Scientist: The target is the heat shock protein DnaJ domain protein from Sediminispirochaeta.

Target sequence: MDDSRLYQILGLRRGASQEEIKSAYRRLVKQLHPDLSHTPATSEQFKRVVRAYKVLSVRQVDGSCIQFPGGGRKRPSTRAHAKKEINTDALGRMVTEAKVPELRAFAVKQLGNSGKRSSYQFIRKALFDPAPLVVRSAVDAVGKLGVRQCAGELSAVFSRSDQEIRLAVLDAVGRIGGGGFSTIINLAMQDGNRAVRNRAVTLFVAGKGA

Starting minibinder: MLSPAERFRALRDEAREYAEEEDLDPDFYFSALRDFLLSRIEAAEREGDEESARFFRRELRKFERKARRWRRARR

Structure prediction before any mutation:
Amino acid sequence: MDDSRLYQILGLRRGASQEEIKSAYRRLVKQLHPDLSHTPATSEQFKRVVRAYKVLSVRQVDGSCIQFPGGGRKRPSTRAHAKKEINTDALGRMVTEAKVPELRAFAVKQLGNSGKRSSYQFIRKALFDPAPLVVRSAVDAVGKLGVRQCAGELSAVFSRSDQEIRLAVLDAVGRIGGGGFSTIINLAMQDGNRAVRNRAVTLFVAGKGA
Amino acid sequence: MLSPAERFRALRDEAREYAEEEDLDPDFYFSALRDFLLSRIEAAEREGDEESARFFRRELRKFERKARRWRRARR
Repeated sequence: MDDSRLYQILGLRRGASQEEIKSAYRRLVKQLHPDLSHTPATSEQFKRVVRAYKVLSVRQVDGSCIQFPGGGRKRPSTRAHAKKEINTDALGRMVTEAKVPELRAFAVKQLGNSGKRSSYQFIRKALFDPAPLVVRSAVDAVGKLGVRQCAGELSAVFSRSDQEIRLAVLDAVGRIGGGGFSTIINLAMQDGNRAVRNRAVTLFVAGKGA
Repeated sequence: MLSPAERFRALRDEAREYAEEEDLDPDFYFSALRDFLLSRIEAAEREGDEESARFFRRELRKFERKARRWRRARR
């Protein structure tokens, strides 16, 4: 896209300062927020504004990584519990064989807390468990492990699940970060549920999963 | 359809079976049941279900005593 067109999208002249670009961006995002309007035209204009800002503010997108209140530097809290050896095979058997859904969900939670990549094979199966509480635990665990290769599975889960799990998928996408989730985020910005739309917009503006 | 108490007992019984068969650390077992019980207490209080809340509080106290006993025995 031509630079002149990018400035035009923000309502600016070519050569506008970084402060002017930032100010125009903040104003336009406020006006065009999908929560205020659901028209395809407004949604497309919002996306154009965000993309134009990202291009024009090149070295200034360090803020695209959301700082977590109370300790973005912190490792997952599983270290406090890691003094005991985690038996991944035993937990994996619980995921695949246990009859009580709460026990399967617990096993998935422990696999996610382990931080071990070998846990993913069992968590992947749990994403398609018939019990929603197990699916929810699996989505949370994928986010915790940071497994990017599950984008297709997360998209399928998003499309078939209730609003609570759809929100959990978006939270997992935010935790994993990086590219490969644009399909989920774009669908979620058009979701019928307001909370899902708002969460998706937050991720899109922050540049998560795009 | 299982009552909350029946669901808890089913969870407890199956978790114990796996802990014994798979030699899982008892601390993980007690932590899982503690988390479950706390979650059910919170839900029951939010819904105004005092009967369930009292049941899960009693079970939580029983498990807390068991957990302390297990930890002392292992020192």

Colleague: All structures and binding changes here are computed predictions, not measurements.

Scientist: The first trial is L11N+A32L. Binder Leu11 touches the target's Val100, Glu102 and Leu103, and binder Ala32 meets its Phe106. What happens?

Colleague: The predicted effect is strongly negative, with no reliable placement of the binder. A polar amide may suit that largely greasy patch poorly, or leucine may crowd Phe106. The start remains the baseline.

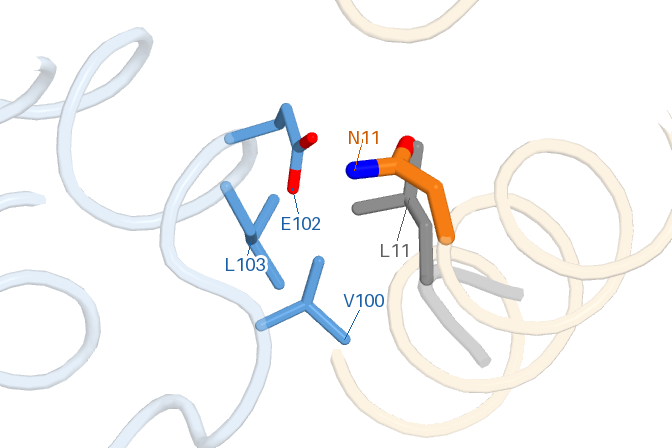
L11N beside target Val100, Glu102 and Leu103, with the old side chain gray, the new one orange and target residues blue. Here and below, any dashes link polar atoms that lie close in one sampled model; the discussion ignores those that don't recur across predictions.

Scientist: And R7K+F28Q? Our Arg7 forms a salt bridge with target Glu102, and Phe28 rests against target Ile86.

Colleague: A negative predicted effect, and the binding position becomes uncertain. Lysine keeps the charge, so I suspect the lost aromatic ring, though either swap could be responsible.

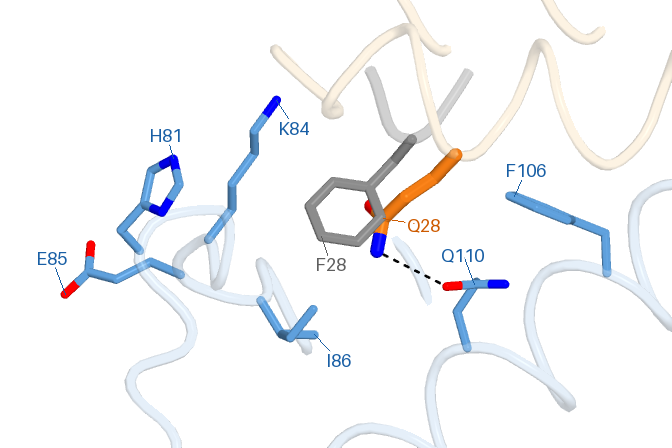
F28Q with target Ile86, Phe106 and nearby residues.

Scientist: What about Y18W+D35A? Tyr18 contacts the target's Met94, Ala98 and Leu103, while Asp35 pairs with its Lys109.

Colleague: The predicted effect is neutral, so the baseline stays. Tryptophan adds target Arg93 and Glu97 but leaves Leu103, and Ala35 trades the salt bridge for contact with Phe106. Gains and losses may cancel.

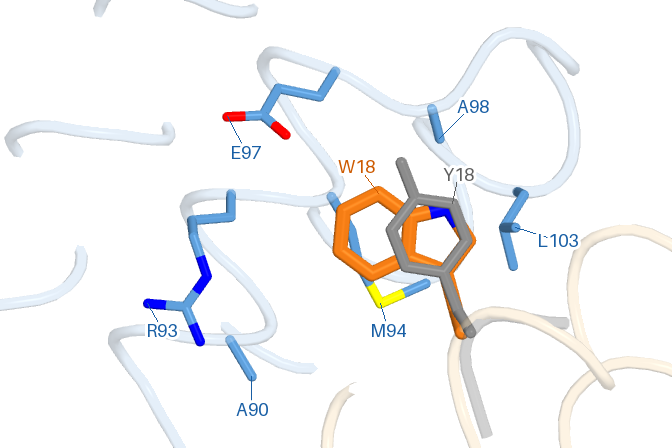
Y18W near target Arg93, Met94, Glu97 and Ala98, with the old binder overlaid on the new pose.

Scientist: Y18F+R40N changes the same tyrosine, plus Arg40, which has no consistent target contact.

Colleague: Here the predicted effect is positive, and both swaps enter the baseline. Phe18 keeps the tyrosine's partners and adds target Arg93 and Glu97, while Asn40 makes no lasting contact. The ring may settle better without its hydroxyl, but neither swap is tested alone.

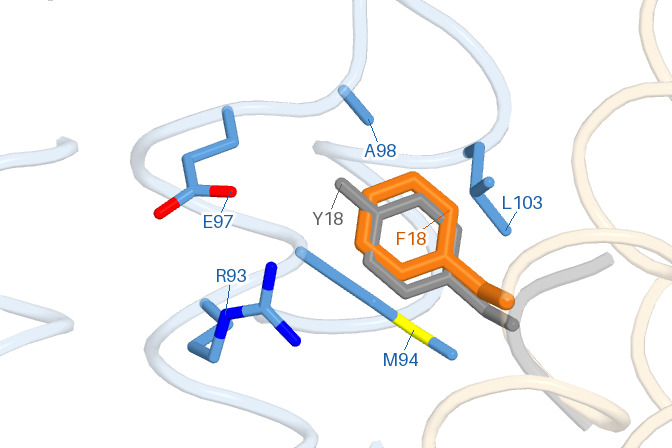
Y18F among target Arg93, Met94, Glu97, Ala98 and Leu103.

Scientist: How does F18L+E21M fare? It replaces that ring and Glu21, which only grazes target Arg93.

Colleague: Its predicted effect is negative. The binder shifts, Leu18 retains only target Met94 and Ala98, Met21 finds no regular partner, and our Glu22 loses target Ala90. Leucine probably covers too little of the surface the ring spans.

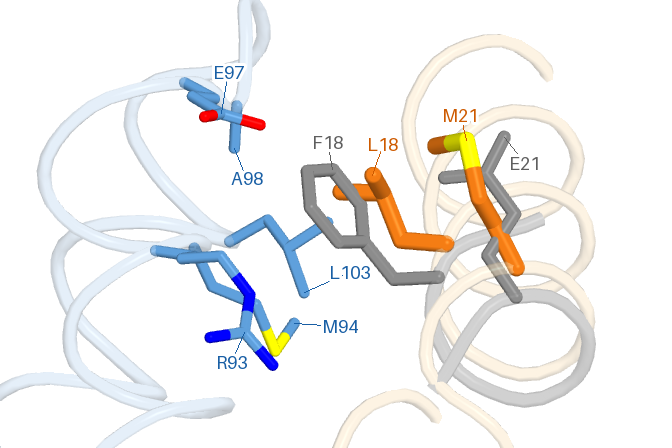
F18L+E21M with the target from Arg93 to Leu103.

Scientist: Take L24M. This loop leucine lightly brushes the target's Asn87, Ala90 and Met94.

Colleague: The predicted effect is negligible, and we keep leucine. Met24 lies against Ala90 and Met94 as the binder moves, so one flexible hydrophobic chain seems about as useful as the other's looser contact.

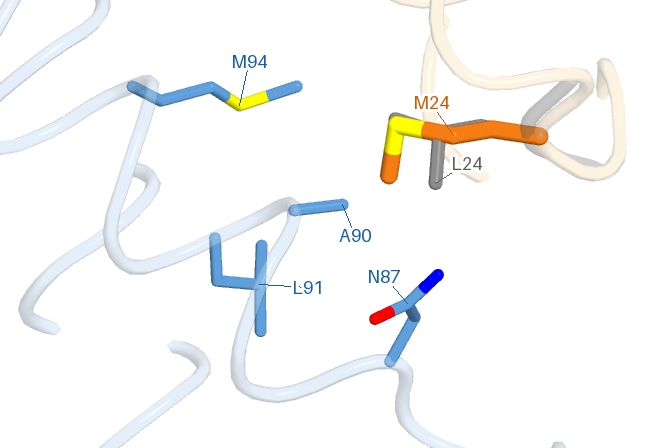
L24M near target Asn87, Ala90, Leu91 and Met94.

Scientist: And F18L+A32S? Phe18 covers the patch around target Met94, and Ala32 faces target Phe106.

Colleague: That has a strongly negative predicted effect, leaving no dependable binding arrangement. Serine may add to the cost of losing the ring by bringing a hydroxyl against a nonpolar surface.

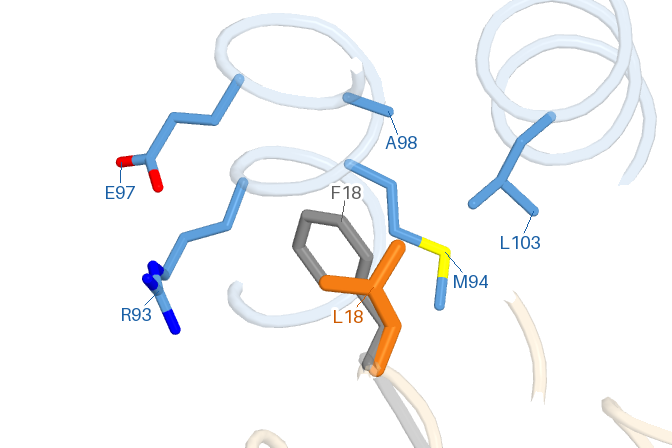
F18L near target Met94 and Ala98, overlaid on the earlier design's pose.

Scientist: Consider E21R+A43R. Glu21 just reaches target Arg93, and Ala43 has no regular partner on the target.

Colleague: The predicted effect is positive, making this the baseline. Arg21 forms a salt bridge with target Glu97, which plausibly outweighs sitting near the like-charged Arg93. Arg43 makes no consistent contact, though it could still contribute.

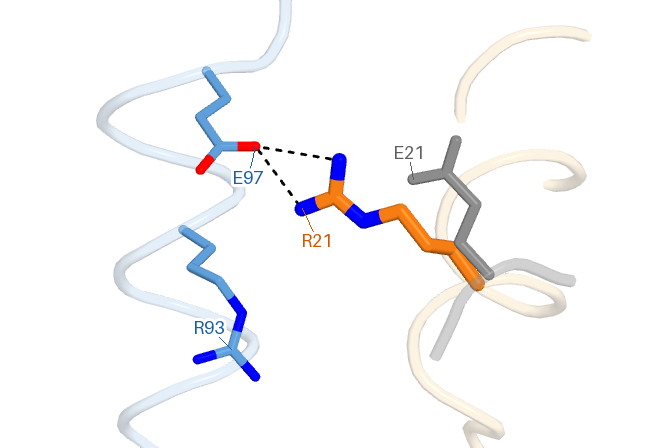
E21R with target Arg93 and Glu97, the old binder overlaid on the new pose.

Scientist: What of F18L+F28M? Phe18 now touches the target's Met94, Glu97, Ala98 and Leu103, and Phe28 its Leu91, Met94 and Phe106.

Colleague: Strongly negative, by prediction, and the binder has no convincing placement. Both rings border Met94, so removing them together probably undermines the interface's hydrophobic center.

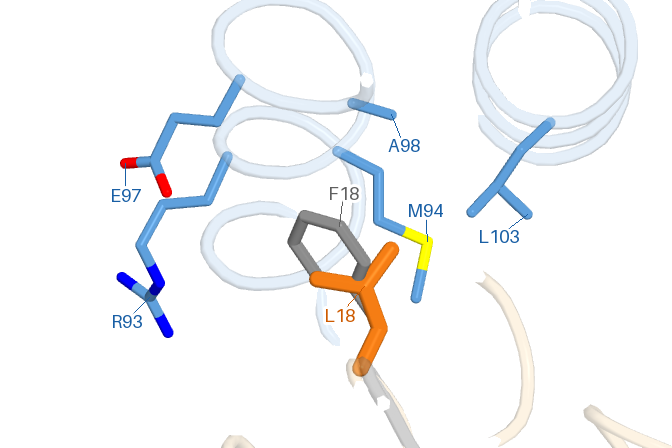
F18L near target Met94, Glu97, Ala98 and Leu103, overlaid on the earlier design's pose.

Scientist: How about E14L+R21A? Glu14 touches the target's Ala98, Lys99, Val100 and Leu103, hydrogen-bonding to the backbone of Lys99 and Val100. Arg21 pairs with target Glu97.

Colleague: The predicted effect is negative by a wide margin, with no trustworthy pose. Neither new side chain can hydrogen-bond or form a salt bridge, so both polar anchors presumably go.

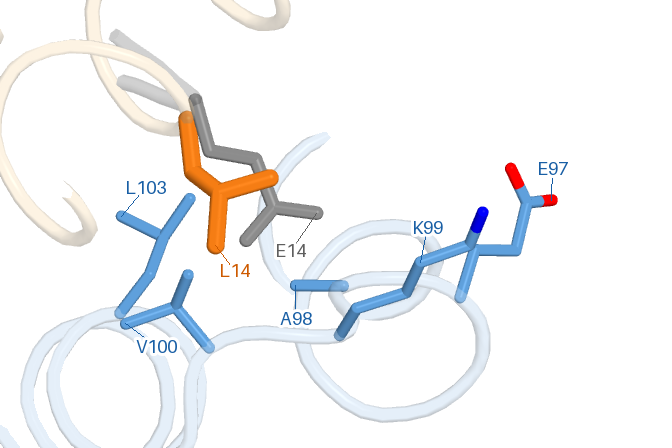
E14L beside target Ala98, Lys99 and Val100, overlaid on the earlier design's pose.

Scientist: Now F36L+R57F. Phe36 leans on target Glu102, while Arg57, in our third helix, has no stable target contact.

Colleague: The prediction shows a negative effect. The binder shifts and Leu36 only skims Glu102. Phe57 meets the target's Pro34, Phe46 and Lys47, with a backbone hydrogen bond to His33. Our Arg34 reaches target Tyr25 and Tyr53, and our Arg71 nears the like-charged target Arg26. These added contacts apparently don't compensate for disturbing the original fit.

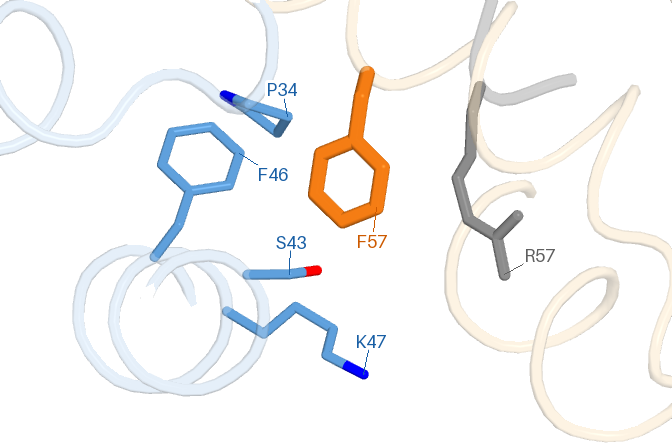
R57F with target Pro34, Ser43, Phe46 and Lys47.

Scientist: And E14D+F18I? Glu14 holds the backbone of the target's loop, and Phe18 sits over its Met94 and Ala98.

Colleague: A large negative predicted effect, and the binder's position is unresolved. Aspartate keeps the charge but may be too short to reach that backbone, while isoleucine lacks the ring's breadth.

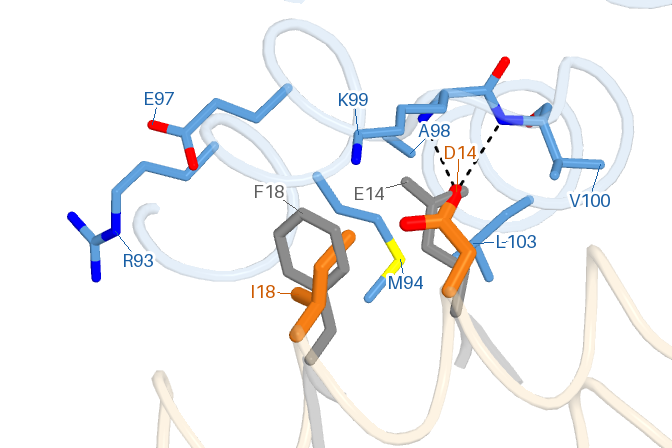
E14D+F18I with target Met94, Ala98, Lys99, Val100 and their neighbors.

Scientist: What does E22L+E45Q do? Glu22 touches target Ala90 and forms a salt bridge with Arg93. Glu45 has no lasting target contact.

Colleague: Essentially no predicted effect, so neither is kept. Leu22 lies against Ala90 and Arg93, perhaps replacing charge attraction with nonpolar contact. Gln45 remains uninvolved.

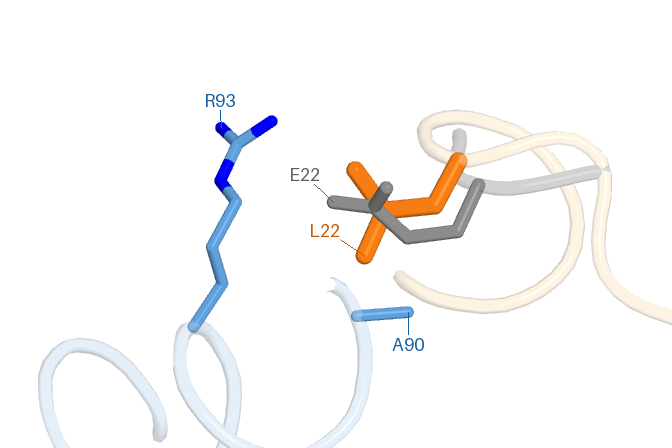
E22L beside target Ala90 and Arg93.

Scientist: Then A15N+A32Y. Ala15 sits against target Leu103, and Ala32 against target Phe106.

Colleague: The predicted effect is sharply negative. Asn15 still meets Leu103, and Tyr32 keeps Phe106 and even hydrogen-bonds to the backbone of target Glu102. But the binder shifts, and our Asp35 loses Phe106. Larger side chains may wedge these closely fitting surfaces apart.

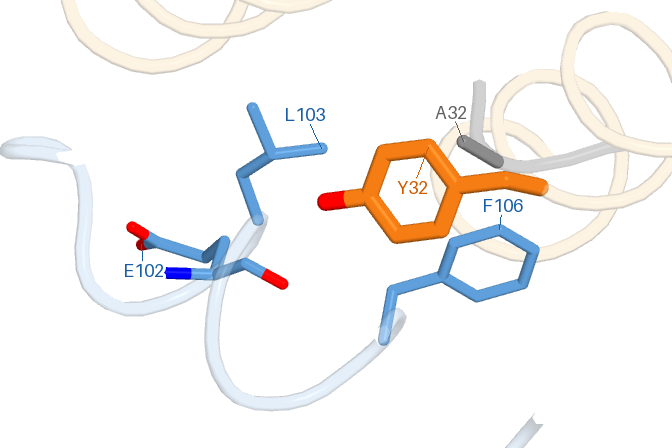
A32Y with target Glu102, Leu103 and Phe106.

Scientist: And L11A? Leu11 contacts the target's Val100, Glu102 and Leu103.

Colleague: Its predicted effect is positive, and it joins the baseline. Ala11 only brushes Val100 and Leu103. As the binder shifts, Phe18 loses Leu103, but Phe36 gains target Val100 and Asn40 hydrogen-bonds to target Glu102. A small nonpolar side chain seems to make room for our second helix. The earlier asparagine is larger and polar, and comes paired with A32L.

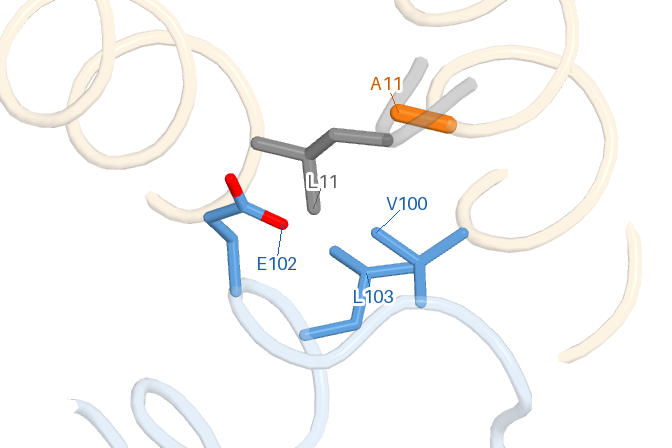
L11A beside target Val100, Glu102 and Leu103.

Scientist: Which design is best overall?

Colleague: This one, carrying L11A+Y18F+E21R+R40N+A43R. Its modelled interface is confident, and its predicted binding is far better than the start's.

Final sequence: MLSPAERFRAARDEAREFAEREDLDPDFYFSALRDFLLSNIERAEREGDEESARFFRRELRKFERKARRWRRARR

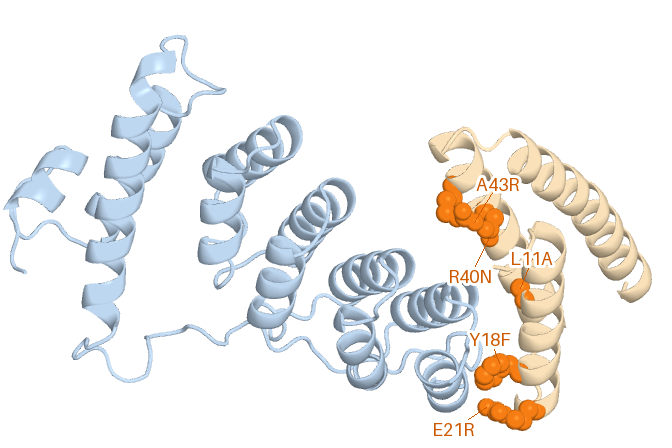
The final complex, target pale blue and binder pale orange, with side chains that differ from the start as orange spheres.

Scientist: So what does this target want from a binder?

Colleague: The predictions favor aromatic rings at binder positions 18 and 28 around target Met94, and at 36 against Val100 and Glu102. They favor alanine at 11, and at 15 and 32, facing target Leu103 and Phe106.

Around that center, Glu14 hydrogen-bonds to the target's loop backbone, Arg21 pairs with Glu97, and Arg7 and Asn40 engage Glu102. The salt bridges from binder positions 22 and 35 look more dispensable, and position 24 accepts leucine or methionine.

The predictions argue against aliphatic replacements for the rings, shortening or removing the acid at 14, and bulk or polarity at 15 and 32. Those cautions all come from paired swaps, so each position's share remains uncertain.